# Mutating a minibinder against a Weeksellaceae thioredoxin fold protein

The binder covers a patch of helix and loop on a thioredoxin fold domain-containing protein from Weeksellaceae. A leucine and two tyrosines offer hydrophobic surface there, with lysines and an arginine around them. The structures and binding effects described here are all calculated, with no experiment behind them.

Target sequence: MKLAAAFILFLLPTMMFSQSNNESTDKHALEEAQIRRSEAARPLIIFITANWCSYCRLMKKKVFGNANVATKIESGFYFAELNGGYTKPIKWEGKTYWFAPTGAGTGTHELAFHLGAVNGKLSYPTMVILDENNQVLYRYSGYLKSHELLELLGHFKK

Starting binder, 77 residues: QVVVVDLSGYTPIDAEYFEPISQFDDDEDVKEIVYFINSNGNRAYLIIFKDGDLWLERENDDGTTSLFEVEEENIIQ

Predicted structure:
Amino acid sequence: MKLAAAFILFLLPTMMFSQSNNESTDKHALEEAQIRRSEAARPLIIFITANWCSYCRLMKKKVFGNANVATKIESGFYFAELNGGYTKPIKWEGKTYWFAPTGAGTGTHELAFHLGAVNGKLSYPTMVILDENNQVLYRYSGYLKSHELLELLGHFKK
Amino acid sequence: QVVVVDLSGYTPIDAEYFEPISQFDDDEDVKEIVYFINSNGNRAYLIIFKDGDLWLERENDDGTTSLFEVEEENIIQ
Repeated sequence: MKLAAAFILFLLPTMMFSQSNNESTDKHALEEAQIRRSEAARPLIIFITANWCSYCRLMKKKVFGNANVATKIESGFYFAELNGGYTKPIKWEGKTYWFAPTGAGTGTHELAFHLGAVNGKLSYPTMVILDENNQVLYRYSGYLKSHELLELLGHFKK
Repeated sequence: QVVVVDLSGYTPIDAEYFEPISQFDDDEDVKEIVYFINSNGNRAYLIIFKDGDLWLERENDDGTTSLFEVEEENIIQ
């Protein structure tokens, strides 16, 4: 006598649309992180990207998508993506930042420039880590491998 | 977002004879890197990730580098 094992294969909604998964520019997370840090002080990671940046896409997929990295960030940090081409205003530290066009279809969001520029130049990707008072703990322009990011994040106290 | 990438004119080369090596050579998520060079001396690196994803890093004549997510069937040799 054998019991038939029913495979319960539910249709899980797979949200397999590209890039638009809450990581392109997370205005809500940026604005809410400023509020939530008064409740539970944690550093904020801001991942500054551009849509045309292939290394940004690779890092998002392979580094921030790494299970150990994701777990480390989730347990000890607030996280927000900020696309430098984002065209809507963002309120940050009581000031509104705007998209600053430079020509037809080109430009840079003022907040991405404010947070991520080094020597007057914004490069992609750029990662910024802020303490609970928005003081810069770390800023780096370039690709970080998963083990490099894990090691880096291990240096910051909650 | 997979694109068609043309590697016609590129020849595979042994990594032992290839300098500089890819920035991804020590990446723990990478399974293997296949190295190529064309007649102009420009390099290309096919990065094979452990999860099966393929990415191509290719040197341009102006010293810049392009990066493409690719499928094996969309690489022209």

At the start, the binder's Phe24, Phe49, Trp55 and Leu67 gather around target Leu58, while its acidic side chains pair with target Lys61, Lys62 and Lys145. Every mutation is in the binder, and each design is made from and compared with the parent, the best design so far.

## Val2Lys + Asp25Ala + Leu56Val + Thr65Lys

This design is predicted to bind better than the start and becomes the parent. Positions 2, 25 and 56 have no steady target contact before or after, and Lys65 on strand 4 only grazes target Tyr55, as threonine did. The binder's Phe24 actually loses its packing on that tyrosine, so the contacts leave the gain unexplained.

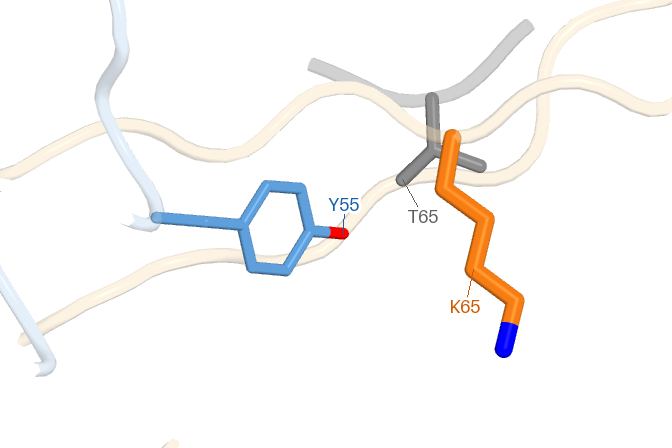
Thr65Lys beside target Tyr55, with the old side chain gray, the new one orange and the target blue. The close-ups each come from a single predicted structure, whose polar contacts are dashed; the description keeps to bonds found in a majority of the models.

## Gln1Val + Gln23Ile + Asp53Ser + Ser66Phe

Predicted binding is sharply reduced. On strand 3, Asp53 packed against target Lys62 and formed a salt bridge with it, whereas serine offers only a hydrogen bond. Losing that charge pair is a plausible cause, though it is not isolated. Ile23 keeps the backbone hydrogen bond to target Lys145, and neither Val1 nor Phe66 makes steady contact.

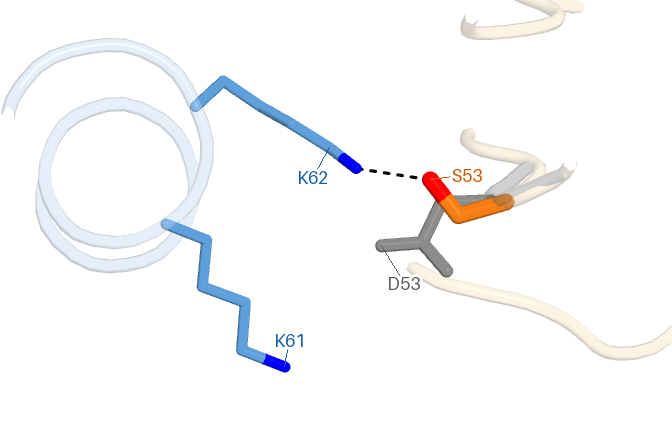
Asp53Ser with target Lys61 and Lys62.

## Gln23Pro + Phe24Leu + Glu28Leu + Lys65Arg

The result is a large predicted loss. Phe24 reached from its loop to target Leu58 and Tyr143; the smaller leucine touches target Tyr143 and Lys145 but misses Leu58, which may weaken the hydrophobic center. Leu28 adds packing on target His147, while positions 23 and 65 keep their previous contacts.

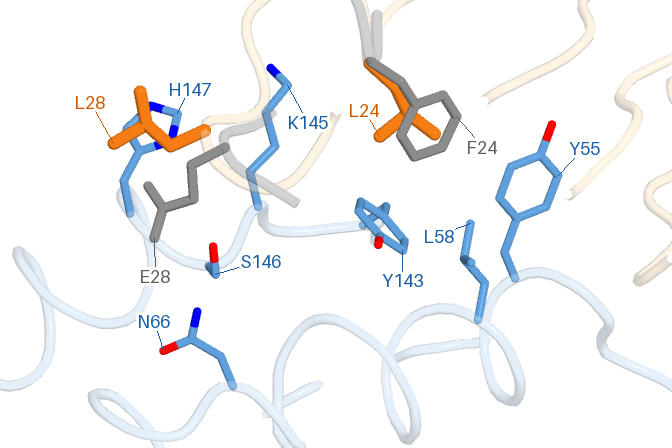
Phe24Leu and Glu28Leu among target residues including Leu58, Tyr143 and His147.

## Val3Ala + Asp29Asn

This pair scores above the parent and is carried forward. In the loop, Asp29 hydrogen-bonded to target Asn66 and Ser146. Asparagine keeps the Ser146 bond and trades the other for one to the backbone of target Lys62. An amide can donate to a backbone carbonyl, which a carboxylate cannot, and that may explain the gain. Position 3 makes no steady contact, but an indirect contribution remains possible.

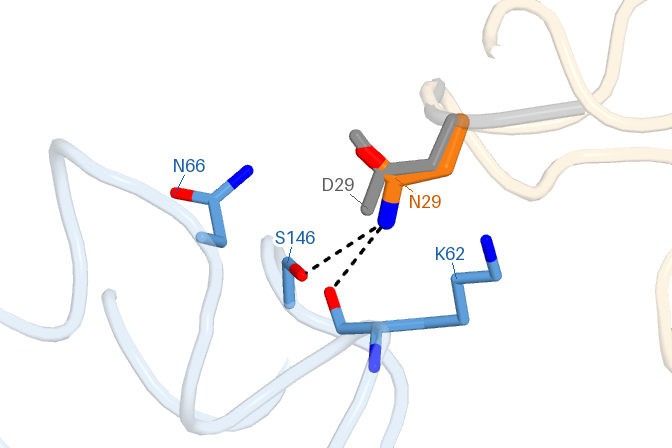
Asp29Asn with target Lys62, Asn66 and Ser146.

## Phe24Gln + Glu28Arg + Glu57Asp + Glu69Ala

The design is predicted to bind far worse, and its placement on the target is uncertain. In the parent, Phe24 supplied hydrophobic packing, Glu28 and Glu57 hydrogen-bonded to target Asn66 and Tyr55 respectively, and Glu69 paired with target Arg57 and Lys61. Losing an aromatic ring and two acids while adding an arginine probably suits this basic patch poorly.

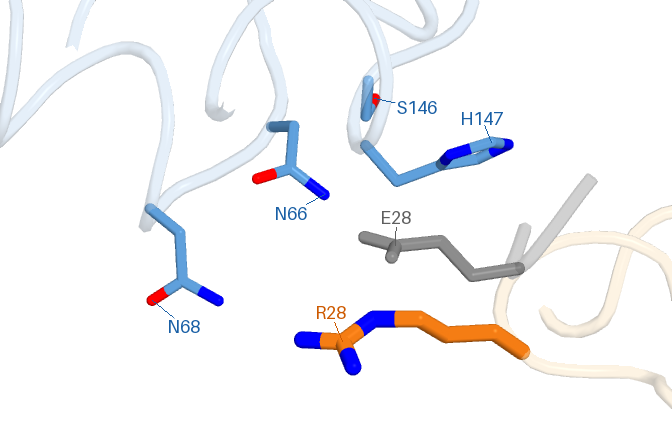
Glu28Arg, laid onto the parent's pose, near target Asn66, Ser146 and His147.

## Asn29Asp + Leu67Phe

Predicted binding falls steeply, and the binder shifts on the target. Asp29 retains neither of the asparagine's hydrogen bonds. On strand 4, Phe67 keeps leucine's packing on target Ser54, Tyr55 and Leu58 and its backbone bond to Ser54. The bulkier ring may force the shift, but its effect cannot be separated from the change at 29.

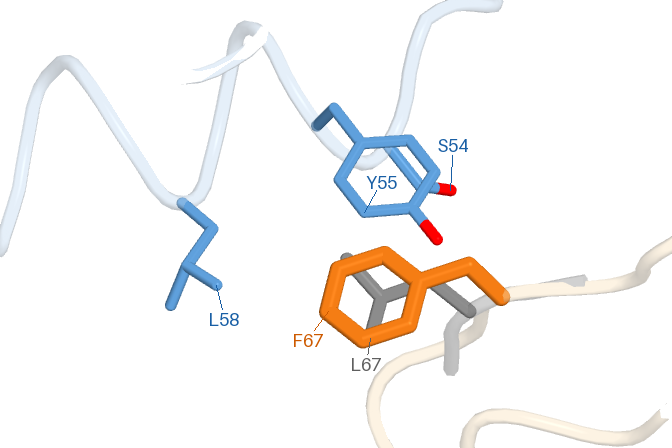
Leu67Phe against target Ser54, Tyr55 and Leu58.

## Asp26Asn + Glu57Asp

These two conservative mutations score below the parent. Neutral Asn26 gives up the loop's salt bridge to target Lys145, and Asp57 on strand 3, one methylene shorter than glutamate, loses the hydrogen bond to target Tyr55. New contacts from the binder's Gln23 to Tyr55 and Ala25 to Lys145 apparently do not compensate.

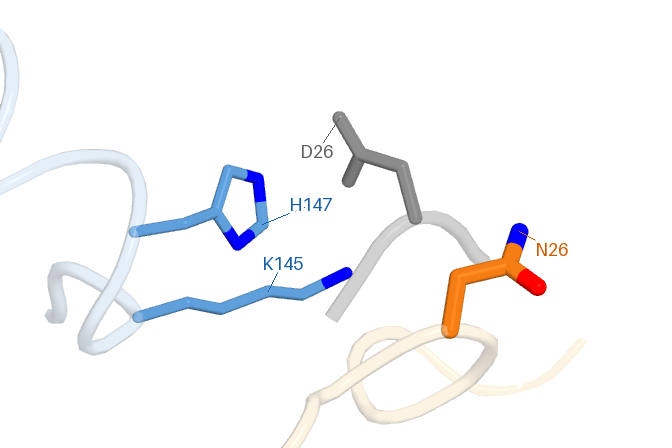
Asp26Asn near target Lys145 and His147.

## Glu57Val + Lys65Asp

Here predicted binding is reduced. Valine cannot replace Glu57's hydrogen bond to target Tyr55. Asp65 takes over, both bonding to and packing on the tyrosine, but the binder's Leu67 loses contact with target Leu58. Supplying the bond from the neighboring strand seems an incomplete substitute.

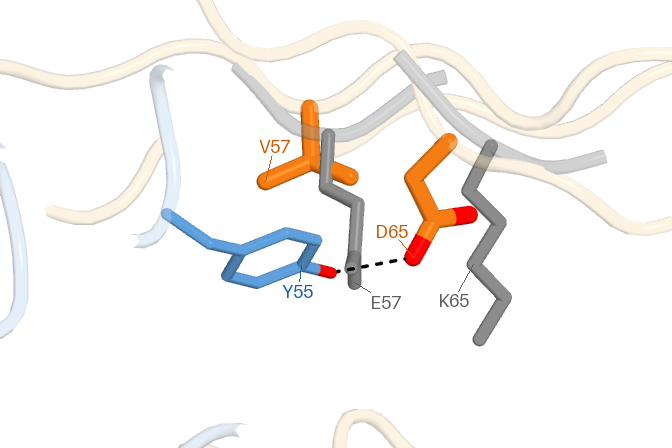
Lys65Asp and Glu57Val around target Tyr55.

## Asp27Glu + Glu28Leu + Phe49Leu + Leu67His

This combination scores far below the parent, with no reliable binding arrangement to inspect. Phe49 on strand 2 and Leu67 both lay against target Leu58, so shrinking one and making the other polar could undermine the hydrophobic center. Asp27's packing on target Lys145 and Glu28's bond to target Asn66 are also at stake.

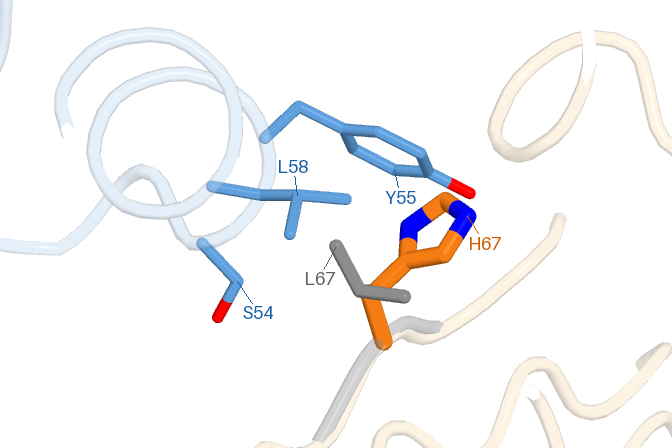
Leu67His, laid onto the parent's pose, with target Ser54, Tyr55 and Leu58.

## Phe24Tyr + Phe49Leu

A large predicted loss follows, and the binder cannot be placed with confidence. Both phenylalanines packed on target Leu58, with Phe24 also against target Tyr143 and Phe49 against target Lys62. The added hydroxyl at 24 may be hard to accommodate, or leucine at 49 may cover too little surface.

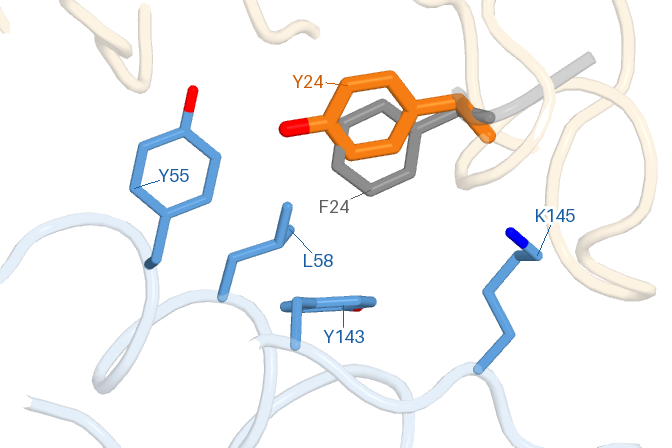
Phe24Tyr, laid onto the parent's pose, near target Tyr55, Leu58, Tyr143 and Lys145.

## Asp27His + Glu69Ala

The pair is predicted to bind much worse, leaving the geometry of the complex in doubt. Asp27 lay against target Lys145, and Glu69 on strand 4 formed salt bridges with target Arg57 and Lys61. Each mutation removes a negative charge beside positive ones, a likely reason for the drop.

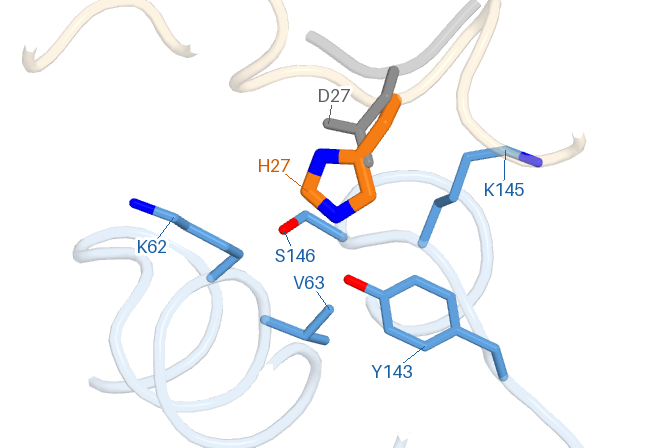
Asp27His, laid onto the parent's pose, near target residues including Lys145 and Ser146.

## Pro20Asp + Ile47Leu

Predicted binding is improved, and this becomes the parent. Neither position 20, in a loop, nor 47, on strand 2, has steady target contact before or after. Their contacts therefore offer no explanation, though a subtle adjustment of the binder's own fold is conceivable.

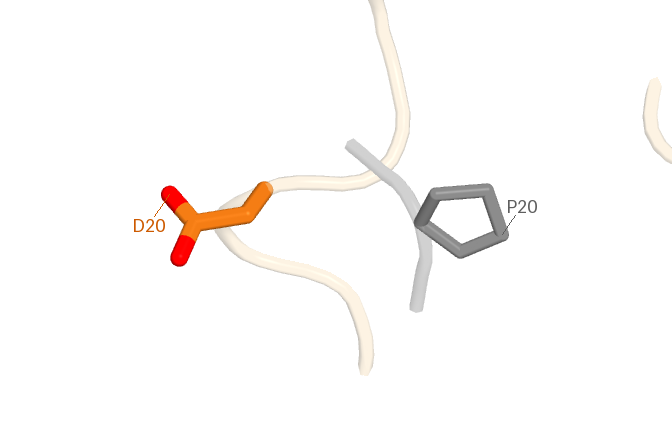
Pro20Asp, with the old binder laid onto the new pose and no target residue close enough to draw.

## Glu28Tyr + Leu67Val

The design scores well below the parent, by a large margin. In this parent, Glu28 packs on target Ser146 and His147 and hydrogen-bonds to the histidine's side chain and backbone. Tyrosine abandons these for target Leu58 and Tyr143. Val67 keeps its packing partners but loses the backbone bond to target Ser54. Either loss of polar anchoring could be responsible.

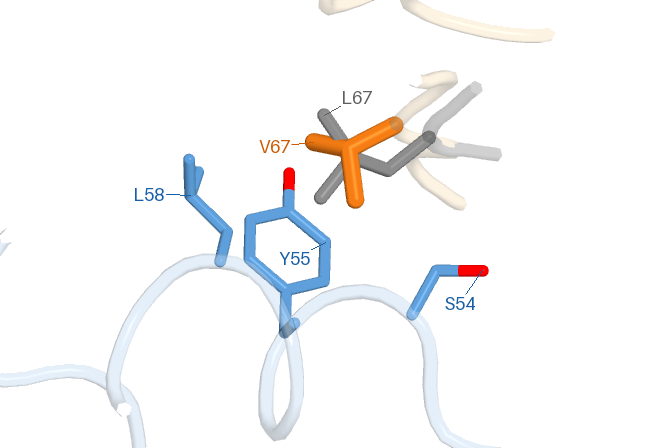
Leu67Val with target Ser54, Tyr55 and Leu58.

## Asn29Asp + Val30Ile

This brings a predicted loss. Asp29 still hydrogen-bonds to target Asn66 and Ser146, but the bond to the target's Lys62 backbone disappears, consistent with a need for the amide donor. Position 30 makes no steady contact either way, and the binder's Glu28 stops packing on target Ser146.

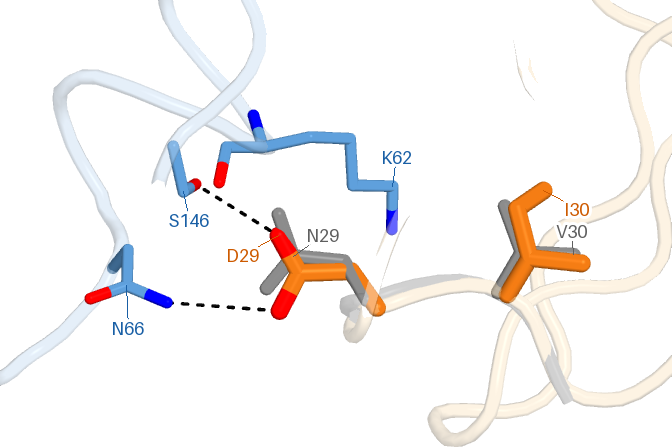
Asn29Asp and Val30Ile near target Lys62, Asn66 and Ser146.

## Phe49Tyr + Trp55Tyr + Lys65Met + Glu69Gln

Predicted binding is greatly reduced. Tyr49 keeps phenylalanine's partners, and Met65 still only brushes target Tyr55. On strand 3, replacing Trp55 preserves packing on target Leu58 but exchanges target Arg57 for Lys62. Neutral Gln69 forfeits both salt bridges, so two mutations let go of that arginine. The binder's Asp53 gains a salt bridge to target Lys61, apparently too little to offset this.

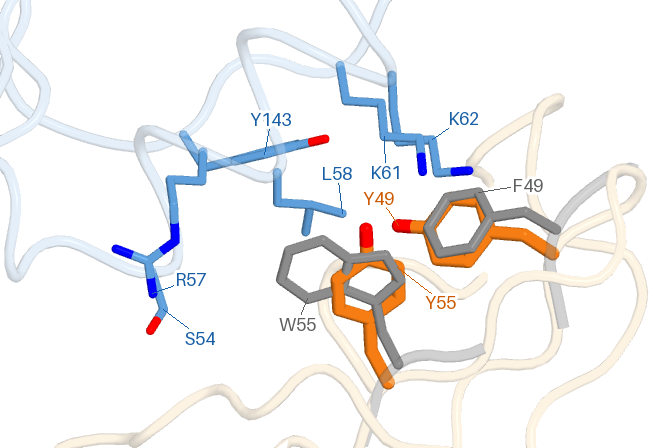
Trp55Tyr and Phe49Tyr among target residues including Arg57, Leu58 and Lys62.

## Gln1Tyr + Phe49His

These mutations are predicted to bind far worse. The smaller, more polar His49 keeps contact with target Lys62 but loses target Leu58, the likeliest cause. Position 1 gives up only a glancing touch on target Arg57. Elsewhere, the binder's Asn29 loses its bond to target Asn66, and Glu57 its packing on target Tyr55.

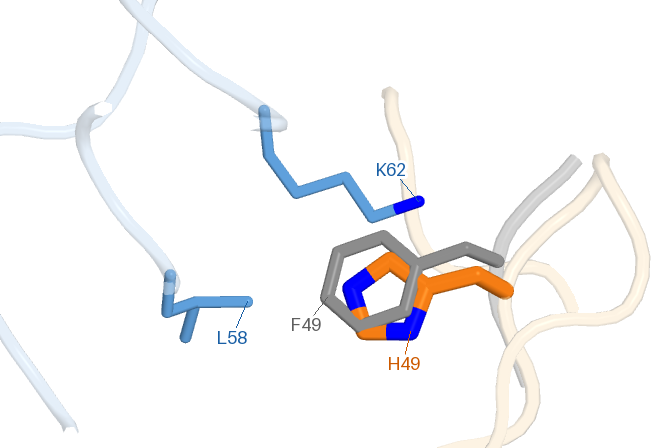
Phe49His with target Leu58 and Lys62.

## The best design

The best design carries Val2Lys + Val3Ala + Pro20Asp + Asp25Ala + Asp29Asn + Ile47Leu + Leu56Val + Thr65Lys. It is predicted to bind far better than the start, with a confidently modelled interface.

Final sequence: QKAVVDLSGYTPIDAEYFEDISQFADDENVKEIVYFINSNGNRAYLLIFKDGDLWVERENDDGTKSLFEVEEENIIQ

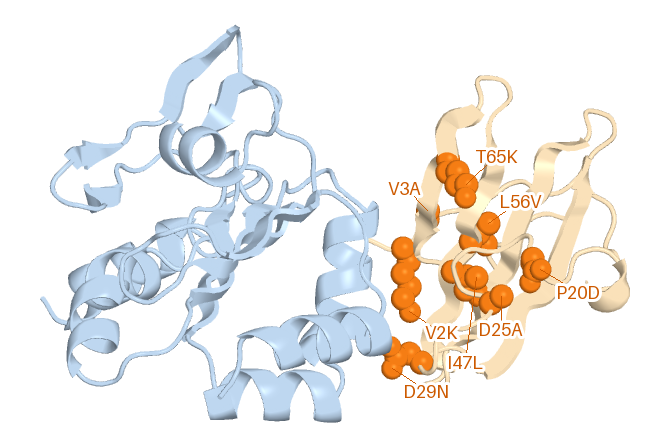
The final complex, target pale blue and binder pale orange, with side chains that differ from the start as orange spheres.

## What this target wants

The predictions favor a hydrophobic cluster around target Leu58, built from the binder's Phe24, Phe49, Trp55 and Leu67. Every design that altered one of these scored far below its parent, even with similar replacements, though other mutations always came along.

Around that cluster, they favor acids facing the target's basic residues: Asp26 and Asp27 at Lys145, Asp51 and Asp53 at Lys62, and Glu69 at Arg57 and Lys61. Glutamate's reach appears useful at binder positions 57 and 28, for bonding to target Tyr55 and His147 respectively. Position 29 seems to prefer asparagine, which can donate a hydrogen bond to the target backbone.

The predictions argue against neutralizing the salt bridges, shortening Glu57, or resizing the hydrophobic cluster and making it more polar. Positions with little or no target contact are worth exploring, since changes there accompanied every predicted gain.